# Antibody Fv mutations against a GYD domain protein

The target was a GYD domain protein from Thiodiazotropha.

Target sequence: MSMHITLVNFTDQGIRNVKESPDRYEAFKVLAEQMGLTVMGVYYTVGHYDMVVILEGSDEAATAALLKVGSLGNIRTETMRAYSVEGMRKLVENL

Starting Fv, numbered sequentially along each chain: VH: EVQLVESGGGLVQPGGSLRLSCAASGFTFSDYSMTWVRQAPGKGLEWVSVIWKGGDTYYADSVKGRFTISRHNSKNTLFLQMNSLRAEDTAVYYCARIEYYLIIDVWGQGTTVTVSS VL: DIQMTQSPSSLSASVGDRVTITCRASQSIRFHLNWYQQKPGKAPKLLIFAAAYQQTGAPSRFSGSGSGTDFTLTISSLQPEDFATYYCQQGHSKTSITFGQGTKLEIK

Structure prediction before any mutation:
């Protein structure tokens, strides 16, 4: 299972409608679960980014879900493929 | 597979009572809110009642005081007790599952209630 | 209660046509709008949730859009199996659920 850390910024539309954001996340979670993803964590952040979303699932499902939610015009995202400490331990065991 | 199966429909005289049941399978019943939606012959969908997973209940104005929604979580069963039935209550009654908020994602096949002399 | 008004009440179209059905809420429901398809003698089936998300198993030719009070269901290229009645439903109010009156789609 692949891990994805997604950094989120609100667009102008998204921030003007920020009161809707928690409900939009819950609707996204319904979509994501239908696509075989697990939402491992969601946090609103203060600073350069507005949210962090942690997803587990296939690269294709994560990309499709993020493209769909992004197409609604409320957020833009930057996604990093991530590895747990256990995953990194396996990657480096023969180095 | 997620399934909802209604039962208990039939012919009943005005003023009579009827109890509908809905058997749920394929999901953790207690995690979901449930609703009844009806459809009179040749007419559109009309919401009847909802029971939220926290236990709160709400009713359409047309059935308040006459209908009672309830559930038995350990038996995966939703109920609709219908009292003081009227001709306008004649409809197919659907049991349905509510996903987050009021997304009605799974519907039963319906059970027919006919209120007639 | 939030009233949901669909337009048109019925329409006829040919296979391959782009079809648009609209739904108007009497007050803002933000994005809490779902679309259902019902074929004669069958239970309704969820097509679109939260205004724009396709339900698993819904054909890709179905799309939803809108927010606030005005919503649209679009069928990009009509197929023979799309002959049905379509309903919108608001999910904004926790105390009251409301459906539109329905749009009957007939294939010419």
């Amino acid at each position: 299972m692949s891990m994805h850390i997604t950094l989120v910024n609100f667009t102008d539309q998204g921030i003007r409608n920020v009161k809707e954001s928690p409900d939009r996340y819950e609707a996204f979670k319904v979509l994501a679960e239908q696509m075989g993803l697990t939402v491992m964590g969601v946090y609103y952040t203060v600073g350069h980014y507005d949210m962090v979303v942690i997803l587990e699932g296939s690269d294709e499902a994560a990309t499709a879900a993020l493209l769909k939610v992004g197409s609604l015009g409320n957020i833009r995202t930057e996604t990093m493929r991530a590895y747990s400490v256990e995953g990194m331990r396996k990657l480096v065991e023969n180095l | 597979e997620v399934q909802l199966v209604e039962s208990g429909g039939g012919l009943v005289q005005p003023g009579g009572s009827l109890r509908l049941s809905c058997a749920a399978s394929g999901f953790t019943f207690s995690d979901y809110s449930m609703t009844w939606v009806r459809q009179a012959p040749g007419k559109g969908l009309e919401w009847v009642s909802v029971i939220w997973k926290g236990g709160d209940t709400y009713y359409a104005d047309s059935v308040k005081g006459r209908f009672t929604i309830s559930r038995h979580n350990s038996k995966n069963t939703l109920f609709l007790q219908m009292n003081s039935l009227r001709a306008e209550d004649t409809a197919v009654y659907y049991c349905a599952r509510i996903e987050y908020y009021l997304i009605i994602d799974v519907w039963g096949q319906g059970t027919t209630v006919t209120v007639s002399s | 209660d939030i009233q949901m008004t669909q337009s048109p009440s019925s329409l006829s179209a040919s296979v391959g046509d782009r079809v648009t059905i609209t739904c108007r809420a009497s007050q803002s429901i933000r994005f809490h709008l779902n679309w259902y398809q019902q074929k004669p003698g069958k239970a309704p089936k969820l097509l679109i949730f939260a205004a724009a998300y396709q339900q698993t198993g819904a054909p890709s030719r179905f799309s939803g859009s809108g927010s606030g009070t005005d919503f649209t269901l679009t069928i990009s290229s009509l197929q023979p199996e799309d002959f049905a009645t379509y309903y919108c439903q608001q999910g904004h109010s926790k105390t009251s659920i409301t459906f539109g009156q329905g749009t009957k789609l007939e294939i010419k």

All structures were modeled, so every effect on binding described here is a prediction, not a measurement.

## Step 1: VH Tyr100→Asn + VL Gln54→Phe

In the starting design, the initial incumbent, VH Tyr100 (CDR-H3) hydrogen-bonded to target Asp23 and packed against Glu26. VL Gln54 (CDR-L2) grazed target Leu31 and Gln34. The double mutant was expected to be a much weaker binder. It could not be placed reliably on the target. Small, polar Asn may have offered too little packing surface, although Phe54 could also have been responsible.

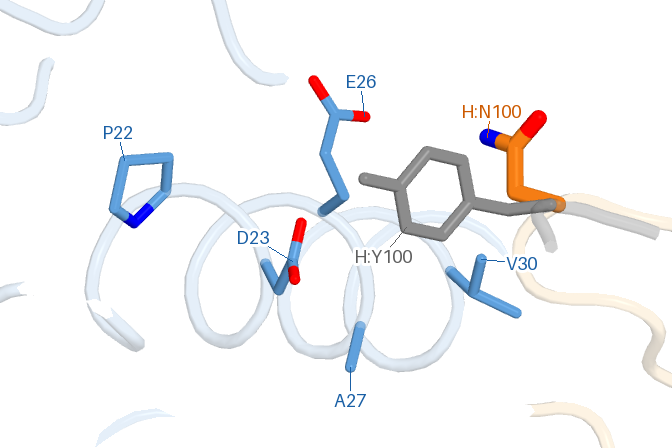
VH Tyr100→Asn near target Asp23, Glu26 and Val30, with the old side chain gray, the new one orange and target residues blue. Throughout, dashed lines are the polar contacts of just the one model drawn; the text counts only contacts that most of the models share.

## Step 2: VH Tyr100→Leu + VL Ala52→Ser

These mutations replaced the tyrosine contacting target Asp23 and Glu26, and a CDR-L2 alanine whose backbone hydrogen-bonded to target Lys68. Predicted binding was essentially unchanged, and the incumbent stayed. The Fv shifted: Leu100 met target Glu33, Ser52 met Leu72, and VL Arg30 left Glu20 to form a salt bridge with Glu26. The new contacts apparently offset those lost.

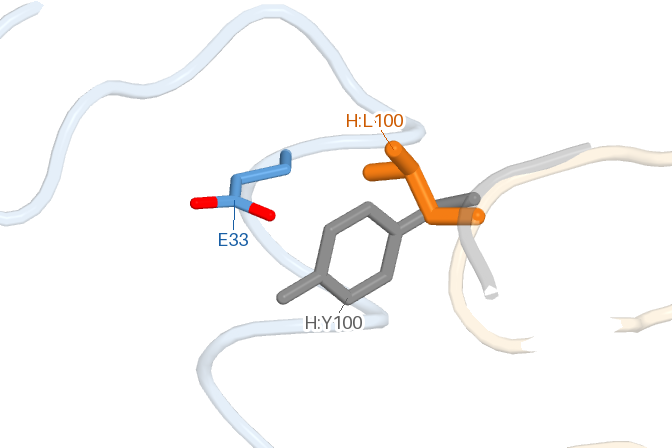
VH Tyr100→Leu beside target Glu33, with the old binder laid onto the new pose.

## Step 3: VH Tyr101→Ile + VL Tyr53→Glu

VH Tyr101 (CDR-H3) lay against target Asp23 and hydrogen-bonded to it. VL Tyr53 (CDR-L2) rested on target Ala27, Leu31, Lys68 and Leu72. The pair was predicted to diminish binding sharply, and no dependable complex emerged. Despite the nearby lysine, this patch was largely nonpolar and probably suited a ring better than a carboxylate.

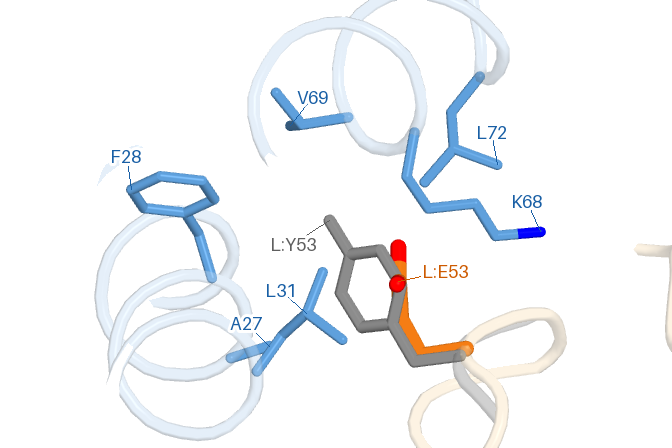
VL Tyr53→Glu near target Ala27, Leu31, Lys68 and Leu72, with the variant laid onto the earlier pose.

## Step 4: VL Phe49→Trp + VL Tyr53→Glu

The same Tyr53 mutation was combined with one at framework residue Phe49, which covered target Val30, Leu31 and Gln34. Predicted binding was far weaker, with the docking left uncertain. Both rings over target Leu31 had changed, so a bulkier indole may have compounded the cost of putting charge on a hydrophobic surface.

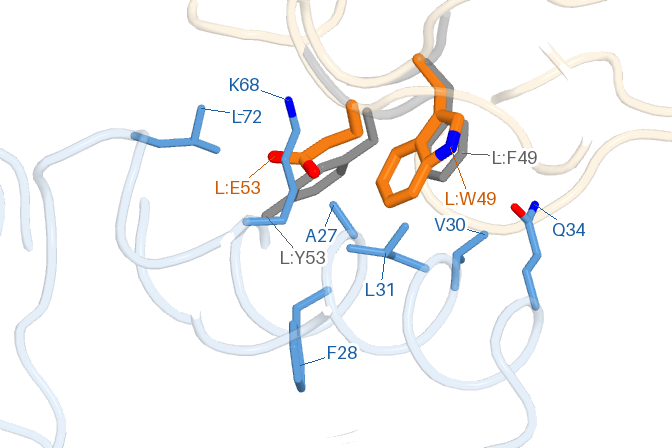
VL Phe49→Trp + Tyr53→Glu near target Val30, Leu31, Gln34 and Leu72, with the variant laid onto the earlier pose.

## Step 5: VH Tyr101→Leu + VL Phe31→Tyr

VL Phe31 (CDR-L1) packed along target Glu20, Asp23 and Arg24, while VH Tyr101 also engaged Asp23. This variant was expected to be a weaker binder. Its position on the target was unresolved. Leu could not supply a side-chain hydrogen bond to Asp23, and the added hydroxyl at VL 31 may have fitted poorly, but the two effects were not separable.

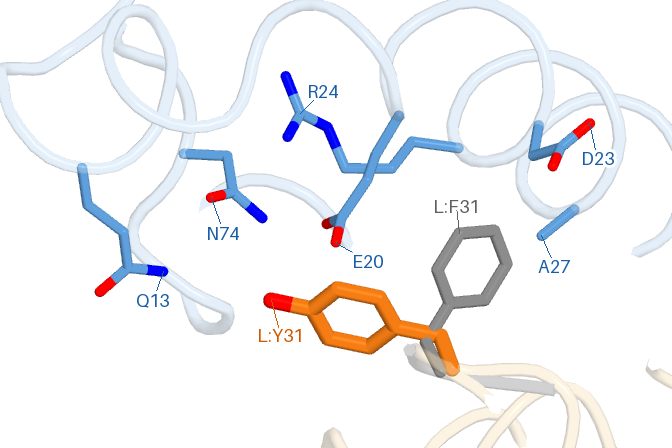
VL Phe31→Tyr near target Glu20, Asp23 and Arg24.

## Step 6: VH Glu99→Pro + VL Tyr53→His

VH Glu99 (CDR-H3) touched target Val30, and VL Tyr53 occupied the patch around Leu31 and Leu72. The combination was predicted to be very harmful. No trustworthy binding mode was found. Proline may have distorted the loop, while the smaller, more polar histidine ring probably covered the patch less well.

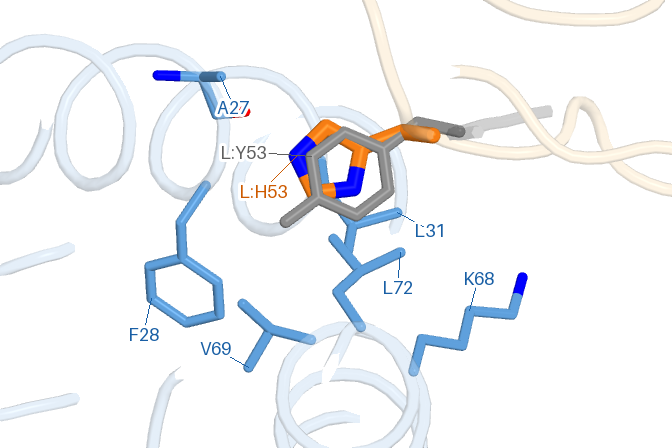
VL Tyr53→His near target Ala27, Leu31, Lys68 and Leu72.

## Step 7: VH Tyr101→Lys + VL Phe31→Met

Both original rings contacted target Asp23, with Phe31 also reaching Glu20 and Arg24. Replacing them was predicted to be harmless but no improvement, so the incumbent remained. Met31 packed against Asp23 and Arg24, Lys101 only brushed Asp23, and VL His32 gained a hydrogen bond to Asp23. Neither ring appeared essential, perhaps because His32 took over the lost hydrogen bond.

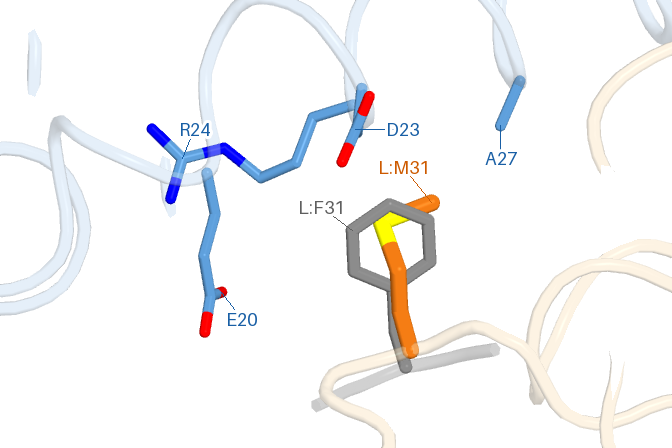
VL Phe31→Met near target Glu20, Asp23 and Arg24.

## Step 8: VL Phe31→Lys + VL Phe49→Tyr

Phe31 lay along target Glu20, Asp23 and Arg24, and Phe49 over Val30, Leu31 and Gln34. Predicted binding was much weaker for the double mutant, which lacked a credible docked position. Lys31 might have paired with the acids but would also have faced Arg24, and Tyr49 brought a hydroxyl to a mostly nonpolar site. Either could have contributed.

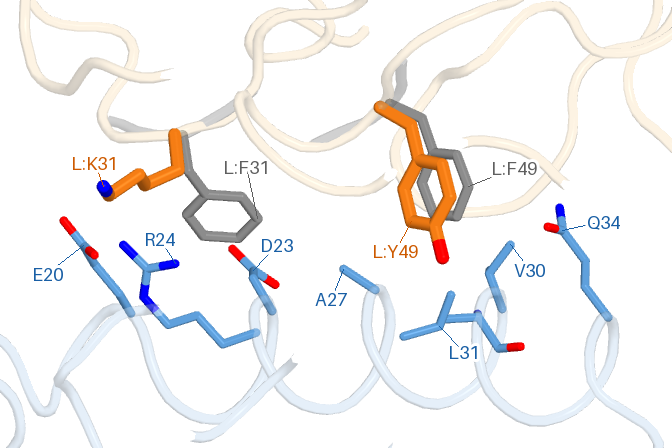
VL Phe31→Lys + Phe49→Tyr near target Asp23, Arg24, Val30 and Leu31, with the variant laid onto the earlier pose.

## Step 9: VL His32→Asn + VL Ala50→Val

His32 (CDR-L1) packed against target Asp23, and Ala50 (CDR-L2) made marginal contact with Ala27. Together the mutations were predicted to diminish binding greatly. The modeled arrangement was too uncertain to interpret. Branched Val may have crowded the target helix at Ala27, or Asn may have provided too little packing.

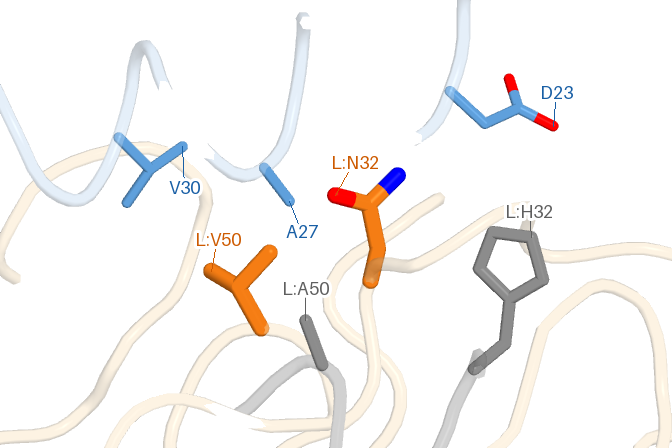
VL His32→Asn + Ala50→Val near target Asp23, Ala27 and Val30.

## Step 10: VH Tyr101→Pro + VL Phe49→Tyr

This step altered the tyrosine bonded to target Asp23 and the phenylalanine over Val30, Leu31 and Gln34. The result was expected to be a far weaker binder, and no clear complex formed in the model. The recurrence of Tyr49 strengthened suspicion of its hydroxyl, although proline could independently have reshaped CDR-H3.

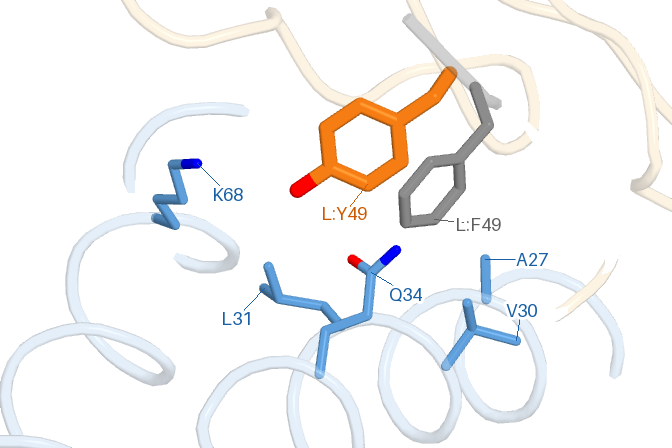
VL Phe49→Tyr near target Val30, Leu31 and Gln34.

## Step 11: VH Tyr101→Phe + VL Phe49→Ile

VH Tyr101 lost the hydroxyl available to target Asp23, and VL Phe49 lost the ring covering Val30 and Leu31. These changes were predicted to be strongly harmful. Placement of the Fv was again unreliable. Since Ile is also nonpolar, position 49 may have required the flat shape of Phe, though the VH mutation clouded that inference.

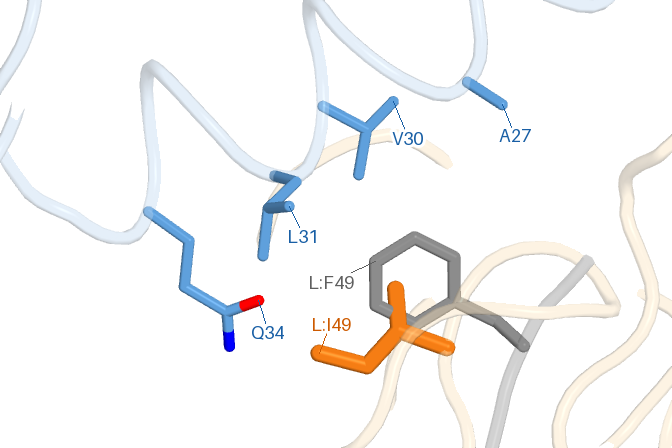
VL Phe49→Ile near target Ala27, Val30, Leu31 and Gln34.

## Step 12: VL Phe31→Tyr + VL Tyr53→His

Phe31 contacted target Glu20, Asp23 and Arg24, while Tyr53 contacted Ala27, Leu31, Lys68 and Leu72. Predicted binding was much weaker, and the model gave no usable contacts. Each mutation had already appeared in a variant predicted to be weaker, consistent with both sites disfavoring a more polar ring.

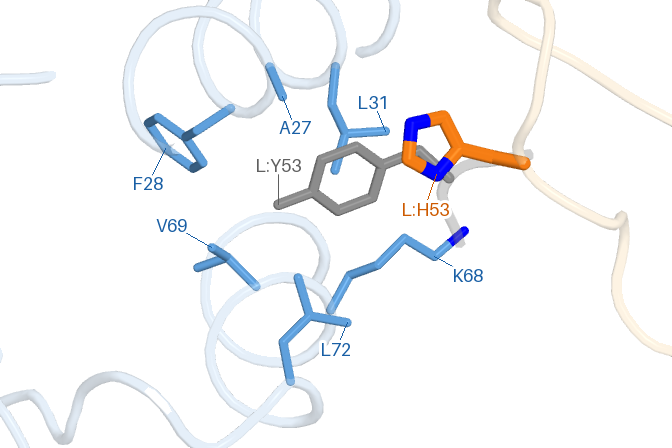
VL Tyr53→His near target Ala27, Leu31, Lys68 and Leu72.

## Step 13: VH Tyr101→Lys + VL Phe31→Ile

The tyrosine bonded to target Asp23 and the phenylalanine spanning Glu20, Asp23 and Arg24 were replaced. This pair was predicted to boost binding, and the variant became the incumbent.

Ile31 retained the contacts of Phe, whereas Lys101 made no persistent contact. VL Tyr53 gained a hydrogen bond to the backbone of target Arg24, and VH Tyr100 reached Val30. VL Ala52 traded its bond to Lys68 for packing against Leu72, while VL Arg30 left Glu20 and VL Phe49 left Gln34. The variant differed from that of step 7 only at VL 31, so Ile was favored over Met alongside Lys101. Its compact, branched side chain may have seated the light chain better.

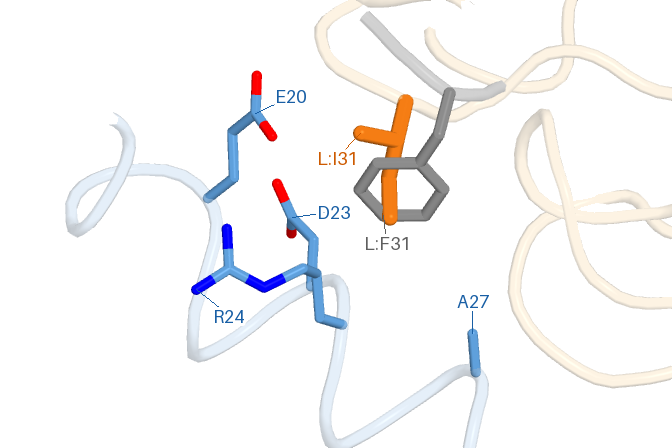
VL Phe31→Ile near target Glu20, Asp23 and Arg24.

## Step 14: VH Tyr100→Ile + VL His32→Phe

In the new incumbent, VH Tyr100 packed against target Glu26 and Val30, and VL His32 only skimmed Asp23. Predicted binding was about the same, and the mutations were not carried forward. Ile100 kept the Val30 contact and Phe32 packed against Asp23, but VL Tyr53 lost contact with Phe28 and VL Thr56 lost its backbone bond to Gln34. Gains and losses apparently balanced, and VH 100 again seemed to tolerate a sizable aliphatic residue.

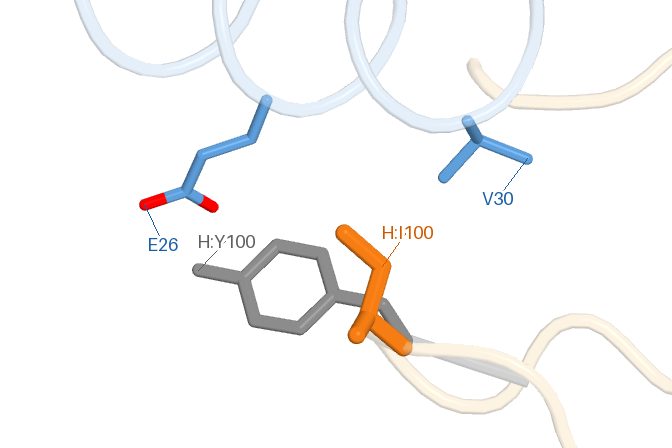
VH Tyr100→Ile near target Glu26 and Val30.

## Step 15: VH Leu102→Asn + VL His32→Leu

VH Leu102 (CDR-H3) had no lasting contact with the target, and VL His32 lightly touched Asp23. The mutations were predicted to be helpful, and both entered the incumbent. Asn102 still made no stable contact, Leu32 only grazed Asp23, and VL Tyr53 lost its packing against target Leu31. The contacts did not explain the gain, and neither mutation could be credited alone.

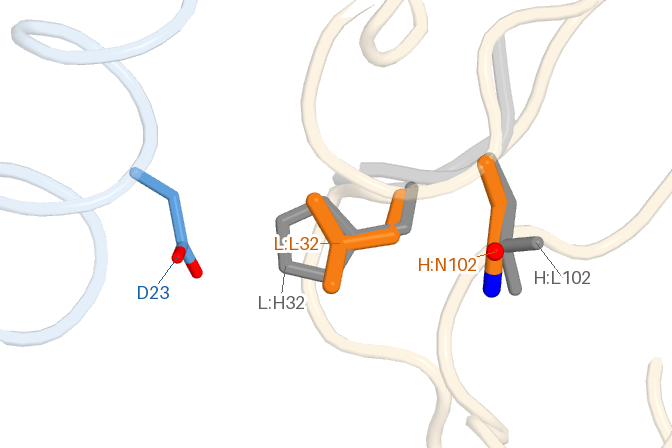
VL His32→Leu + VH Leu102→Asn, with target Asp23.

## Step 16: VL Ile31→His + VL Tyr53→Phe

Ile31 lay along target Glu20, Asp23 and Arg24. Tyr53 hydrogen-bonded to the Arg24 backbone and packed against Arg24, Ala27, Phe28, Val69 and Leu72. The variant was expected to be a much weaker binder than the incumbent and had no well-defined position on the target. Phe lacked the hydroxyl for that bond, and His introduced polarity where only nonpolar residues had fared well. Either may have caused the loss.

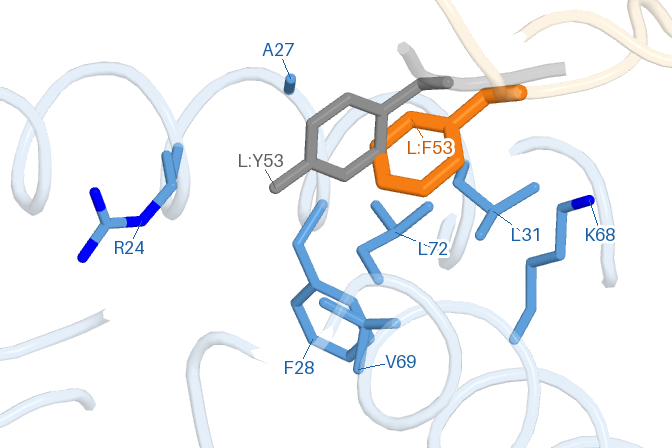
VL Tyr53→Phe near target Arg24, Ala27, Phe28, Val69 and Leu72.

## Overall best design

The step 15 incumbent was the best design, carrying VH Tyr101→Lys + VH Leu102→Asn + VL Phe31→Ile + VL His32→Leu. Its predicted binding was far stronger than that of the starting Fv, although the modeled interface was only moderately certain.

Final sequence: VH: EVQLVESGGGLVQPGGSLRLSCAASGFTFSDYSMTWVRQAPGKGLEWVSVIWKGGDTYYADSVKGRFTISRHNSKNTLFLQMNSLRAEDTAVYYCARIEYKNIIDVWGQGTTVTVSS VL: DIQMTQSPSSLSASVGDRVTITCRASQSIRILLNWYQQKPGKAPKLLIFAAAYQQTGAPSRFSGSGSGTDFTLTISSLQPEDFATYYCQQGHSKTSITFGQGTKLEIK

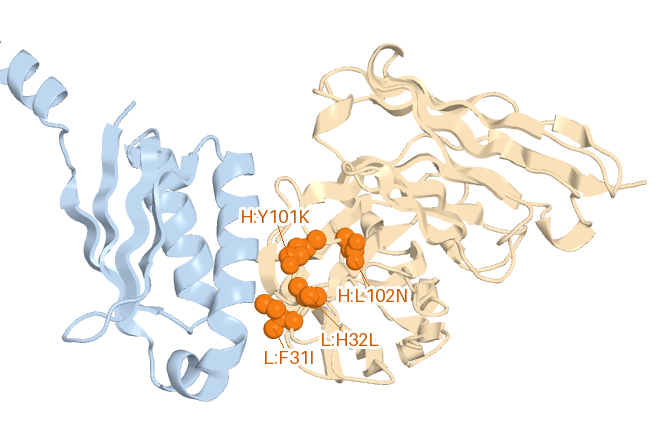
The whole final complex, with the target pale blue, the binder pale orange and side chains that differ from the start as orange spheres.

## What the predictions favored

The target presented a helical surface with a hydrophobic center and polar edges, engaged mainly by VL. At the center, the predictions favored Tyr at VL 53, packing against target Ala27, Phe28, Val69 and Leu72 and bonding to the Arg24 backbone. They also favored Phe at VL 49, over Ala27, Val30 and Leu31. Every variant altering either ring was predicted to bind much more weakly, though each carried a second mutation.

VL 31 favored a nonpolar side chain, preferably Ile, along target Glu20, Asp23 and Arg24. VH 100 accepted Tyr, Leu or Ile, and Lys was the only replacement at VH 101 that appeared without a predicted loss. VL Leu32 and VH Asn102 were favored as a pair, for unclear reasons. At the edges, VL Arg30 formed a salt bridge with target Asp23, VL Ser67 hydrogen-bonded to Glu20, and VL Gln55 and Thr56 bonded to Gln34, although these positions were never varied.

With the same caveat about paired mutations, the predictions argued against Tyr, Lys or His at VL 31, Asn at VH 100, proline at VH 99 or 101, and VL Asn32 together with Val50.